# Designing a minibinder against a polymerase nucleotidyl transferase domain

Our target is a polymerase nucleotidyl transferase domain-containing protein from the TACK group.

Target sequence: MSFDIYIEEGEKALEALRKYREVAEKVKEAARKIAGNAKVYVFGSALTGRYTAASDIDILIVADIGKEEATLLKAEIYKTVDAPVEVHVATQEQFERWYKRFIHRLEEI

Starting minibinder: NEEEEEEEEEEIEETARGIRKLRRLLDEAEEEAPESAEEIRLLRRILQIAEEILQDYARDPARRIRQARSFRRIMKEVLRFLFDRIEEIRRRSQ

Every structure here is modeled, and every effect on binding is an estimate that no experiment has tested.

## Along binder helices 2 and 3

We begin with F81Y, on binder helix 3, which is predicted to weaken binding greatly. Both rings rest against target Lys67, Glu68 and Thr71, but binder Arg85 loses its salt bridge to Glu68. Tyrosine adds only a hydroxyl, so we might infer that a polar group is unwelcome here. The starting design remains the parent, the best design so far, on which each mutant is built.

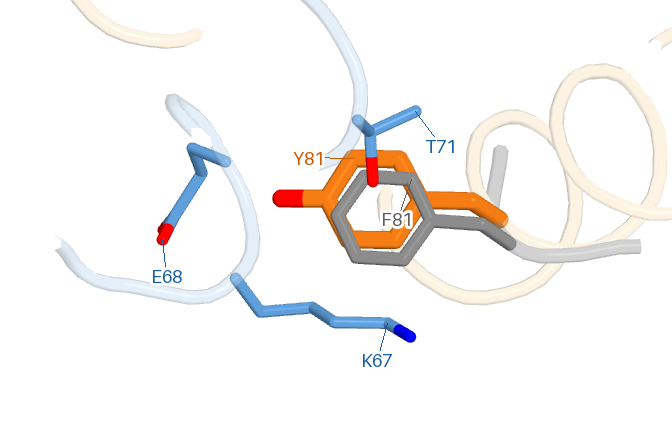
F81Y beside target Lys67, Glu68 and Thr71, with the old side chain in gray, the new one in orange and target residues in blue. Throughout, dashed lines are the polar contacts of just the one model drawn; some don't hold up in repeat predictions, and the text doesn't count them.

With I65R, near the start of that helix, predicted affinity is lower. Isoleucine nestles against target Ile5, Tyr6 and Glu9. Arginine keeps Glu9 and reaches target Met1 but leaves the other two, probably a poor trade on a largely hydrophobic patch.

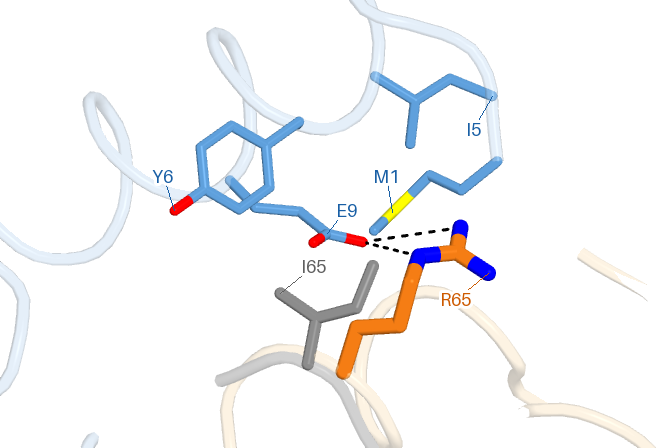
I65R with target Met1, Ile5, Tyr6 and Glu9.

Over on helix 2, L42M leaves the prediction about where it was. Leucine leans on target Glu68, while the more flexible methionine only grazes Glu68 and Leu72. A close fit here seems to matter little, and we keep the parent.

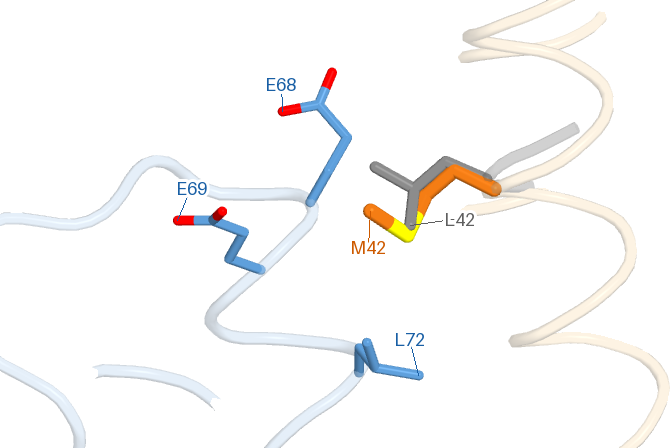
L42M near target Glu68, Glu69 and Leu72.

Back on helix 3, V78E comes out behind in the prediction. Valine sits against target Thr71, whereas glutamate merely brushes Thr71, Lys74 and Ala75. Binder Ser70, Ile74 and Glu77 also lose some packing, which suggests that a charge here disturbs how the helix settles.

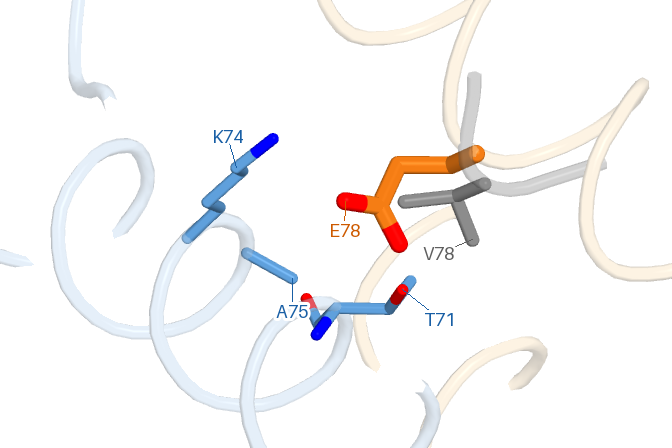
V78E facing target Thr71, Lys74 and Ala75.

The double mutant F71L/F81Y is far less likely to bind, by the model. Binder Phe71, also on helix 3, hardly reaches target Tyr78, and leucine makes no lasting contact. Binder Tyr81 keeps the neighbors that phenylalanine has. Since F81Y alone carries a large penalty, it could account for this result.

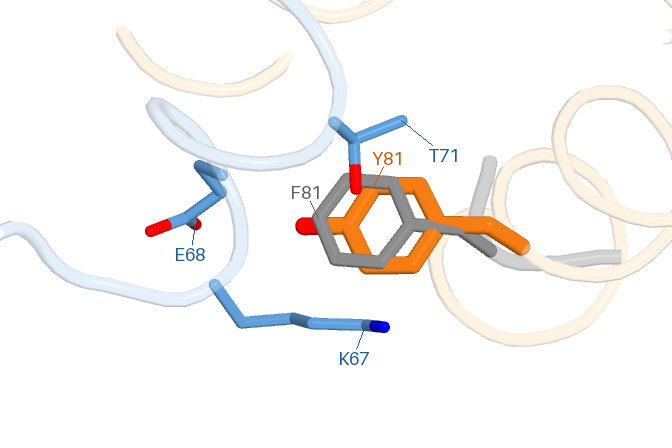
The F81Y swap among target Lys67, Glu68 and Thr71.

E77Y, still on helix 3, is predicted to weaken binding. Glutamate forms a salt bridge with target Lys74. Tyrosine lies against that lysine and hydrogen-bonds to target Thr71, but it has no charge, and the new contacts apparently fail to repay the lost pairing.

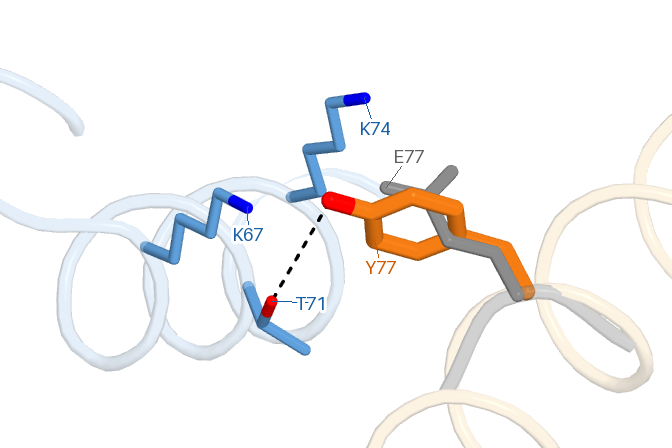
E77Y with target Lys67, Thr71 and Lys74.

E39P/F71K comes out level with the parent in the prediction. On helix 2, binder Glu39 touches target Glu68, putting like charges close together, and proline removes both the contact and the repulsion. Binder Lys71 gives up phenylalanine's faint touch on target Tyr78. The effects may be small or may cancel, and we keep neither swap.

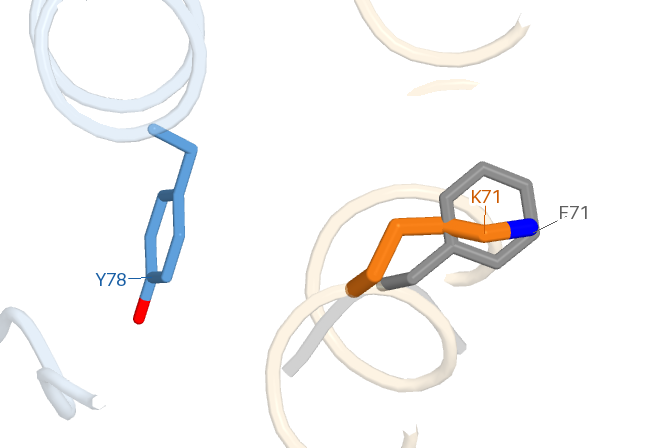
F71K shown with target Tyr78.

## The target helix from Lys67 to Lys79

Now take I49T/D56R, both on helix 2: predicted affinity is higher. Binder Thr49 keeps isoleucine's contacts with target Ala75 and Glu76, reaches Lys79, and adds a hydrogen bond to Glu76. At binder position 56, aspartate scarcely meets target Lys79, while the longer arginine hydrogen-bonds to its backbone. Either new bond could help, but we cannot divide the credit. This mutant becomes the parent.

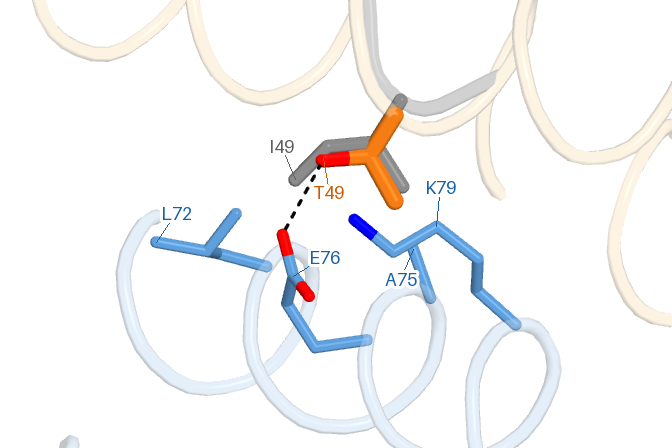
I49T beside target Leu72, Ala75, Glu76 and Lys79.

Against that new parent, E77Q/F81Y falls far behind in the prediction. Neutral glutamine loses the salt bridge to target Lys74. Binder Tyr81 keeps its usual neighbors and even hydrogen-bonds to the backbone of target Glu68. Notice that an added hydrogen bond is no guarantee of a better design.

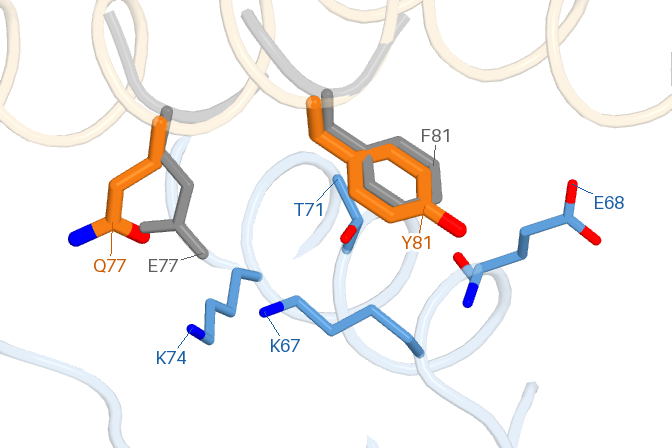
E77Q/F81Y with target Lys67, Glu68, Thr71 and Lys74.

At the same positions, E77W/F81H gives much lower predicted affinity. Tryptophan covers target Thr71 and Lys74 without the salt bridge. Histidine hydrogen-bonds to Thr71 but loses phenylalanine's contact with target Glu68. Lost charge at one position and added polarity at the other may both contribute.

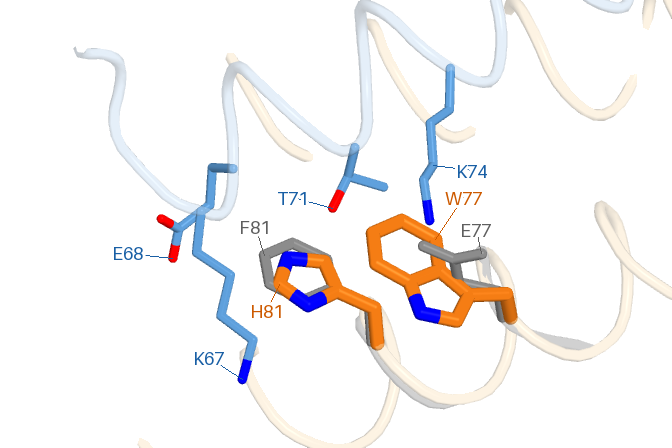
E77W/F81H against target Lys67, Glu68, Thr71 and Lys74.

## The target's N-terminus and the area around Lys79

I65V makes little difference to predicted binding. In this parent, binder Ile65 touches target Met1, Ile5, Tyr6 and Glu9, and the shorter valine retains only Tyr6 and Glu9. A smaller hydrophobic side chain seems adequate, though isoleucine stays.

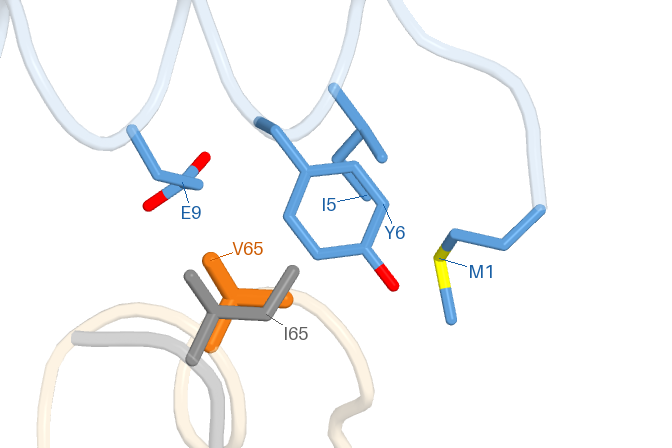
I65V beside target Met1, Ile5, Tyr6 and Glu9.

The helix 3 mutant R63Y/I65W is about as likely to bind as the parent, by the model. Tyrosine replaces a salt bridge to target Asp82 with simple packing, and tryptophan retains only target Met1. Binder Arg56 moves from the target's Lys79 backbone to pair with Asp82, perhaps compensating. Tryptophan also leaves target Ile5 and Tyr6, so arginine's earlier penalty at binder position 65 may involve its charge as well as lost contact.

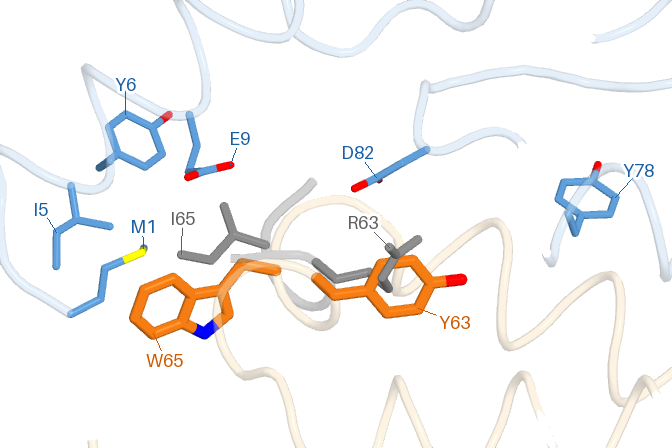
R63Y/I65W with target Met1, Ile5, Tyr6, Glu9, Tyr78 and Asp82.

On helix 2, E52A leaves predicted affinity essentially unchanged. Alanine still touches target Lys79 but cannot form glutamate's salt bridge with it. That pairing appears dispensable, as salt bridges can be when water competes for the charges. The parent stays.

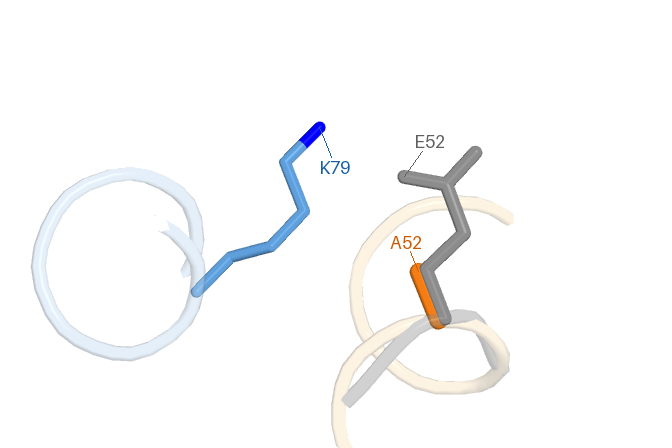
E52A next to target Lys79.

A62G, near the start of helix 3, is predicted to strengthen binding. Alanine presses on target Glu9, and glycine hardly reaches it. Elsewhere, binder Glu39 and Leu43 gain contact with target Glu68, and binder Arg56 settles against target Lys79. Removing a methyl group may let the binder seat itself better, although the local contacts alone don't explain the gain. We carry Gly62 forward.

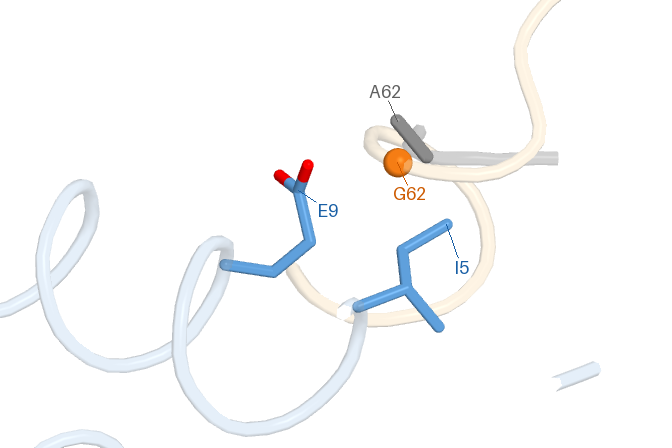
A62G near target Ile5 and Glu9.

## The binder face opposite target Lys67 to Lys79

With I46N/R85W, the binder is far less likely to bind, by the model. In the parent, Ile46 on helix 2 lies against target Thr71 and Leu72, and Arg85 on helix 3 pairs with target Glu68. The mutant cannot be placed reliably on the target, so we have no new contacts to read. Losing hydrophobic packing and a salt bridge together is a plausible cause.

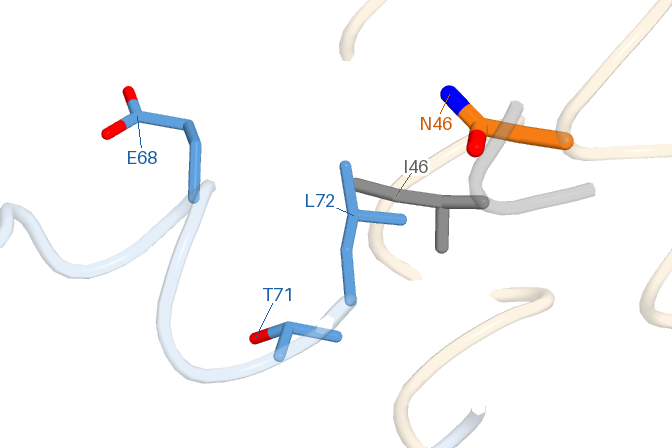
I46N with target Glu68, Thr71 and Leu72.

I53A, further along helix 2, roughly ties with the parent in the prediction. Isoleucine spans target Ala75, Tyr78 and Lys79, while alanine reaches only Lys79. Binder Thr49 loses its hydrogen bond to target Glu76, but binder Arg63 gains one to the backbone of target Tyr78. Such rearrangements may offset the smaller side chain. We keep isoleucine.

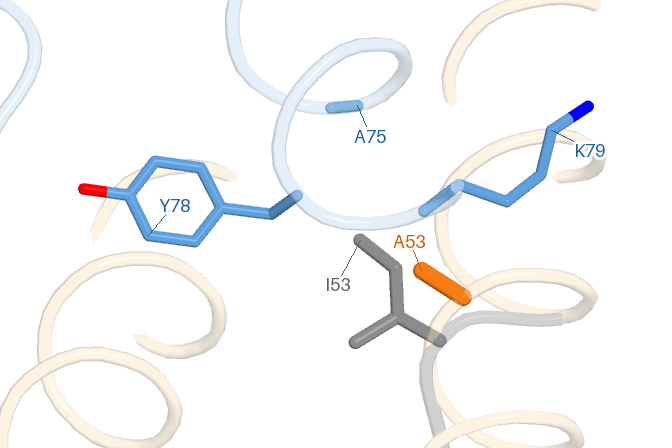
I53A facing target Ala75, Tyr78 and Lys79.

F81L comes out ahead in the prediction. Leucine meets the same target residues as phenylalanine: Lys67, Glu68 and Thr71. Along helix 3, binder Gln67 and Ser70 gain hydrogen bonds to the target backbone at Val81 and Val85, respectively, and binder Glu77 gains one to target Thr71. Even charged and polar residues offer carbon surfaces, and a compact nonpolar side chain may fit them while letting the helix lie better. This is our new parent.

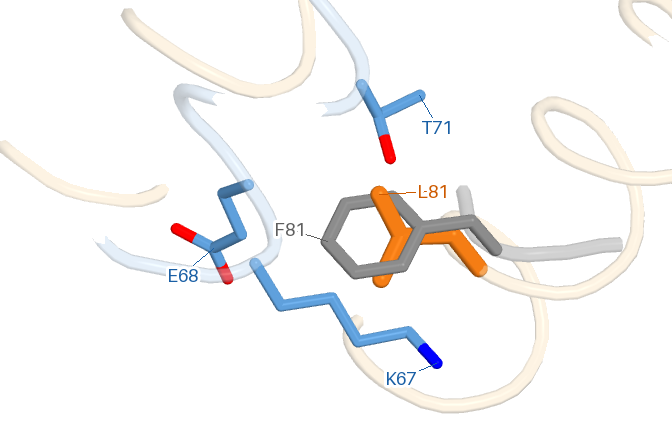
F81L among target Lys67, Glu68 and Thr71.

## Outlying binder positions and the target's acidic patches

E14A/S36Y has no clear effect on predicted binding. Binder position 14 is on helix 1 and position 36 is in a loop, and neither holds a steady contact with the target before or after. Binder Arg63 loses its salt bridge to target Asp82 at no evident cost. The parent stands.

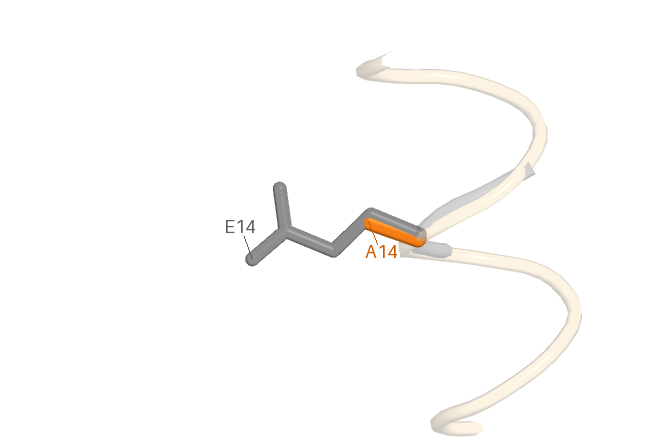
E14A, with no target residue close enough to be drawn.

L42I/R66H is predicted to weaken binding sharply. Binder Ile42 keeps leucine's contacts with target Glu68 and Glu69, though its neighbors Glu39 and Leu43 lose theirs with Glu68. On helix 3, histidine still touches target Glu9 but drops arginine's salt bridges to target Glu9 and Asp82. The shorter, mostly neutral histidine is the likelier cause, but neither swap is tested alone.

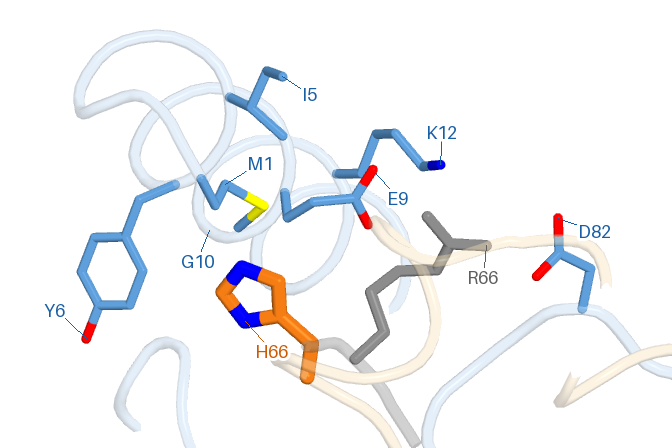
R66H with nearby target residues, including Glu9, Lys12 and Asp82.

## The whole interface

The best design carries I49T/D56R/A62G/F81L. It comes out far ahead of the start in the prediction, and its interface is modeled with confidence.

Final sequence: NEEEEEEEEEEIEETARGIRKLRRLLDEAEEEAPESAEEIRLLRRILQTAEEILQRYARDPGRRIRQARSFRRIMKEVLRLLFDRIEEIRRRSQ

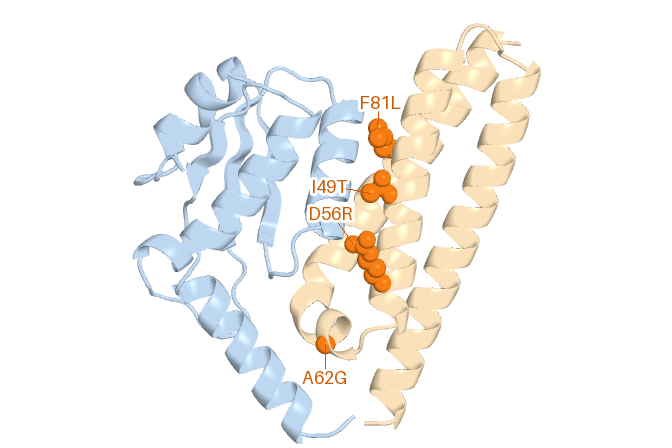
The final complex, with the target in pale blue, the binder in pale orange and side chains that differ from the start as orange spheres.

So what does this target want? The predictions favor binder helices 2 and 3 laying nonpolar side chains along the target from Lys67 to Lys79. Binder position 81 is the clearest case: leucine is preferred to phenylalanine, and tyrosine is strongly disfavored. Binder Ile46 and Ile74 add packing, though neither is tested alone. Near the target's N-terminus, the model favors a hydrophobic residue at binder position 65 and glycine over alanine at 62.

Around that packing, the predictions favor matched charges: binder Glu77 against target Lys74, probably binder Arg66 between target Glu9 and Asp82, and possibly binder Arg85 against target Glu68. Binder Thr49 and Arg56 are favored as a pair, hydrogen-bonding to target Glu76 and the Lys79 backbone. Binder positions 52, 53 and 63 look more forgiving.

By these predictions, we should avoid polar rings at binder position 81, glutamate at 78 and arginine at 65, and be wary of surrendering the salt bridges at 66 and 77.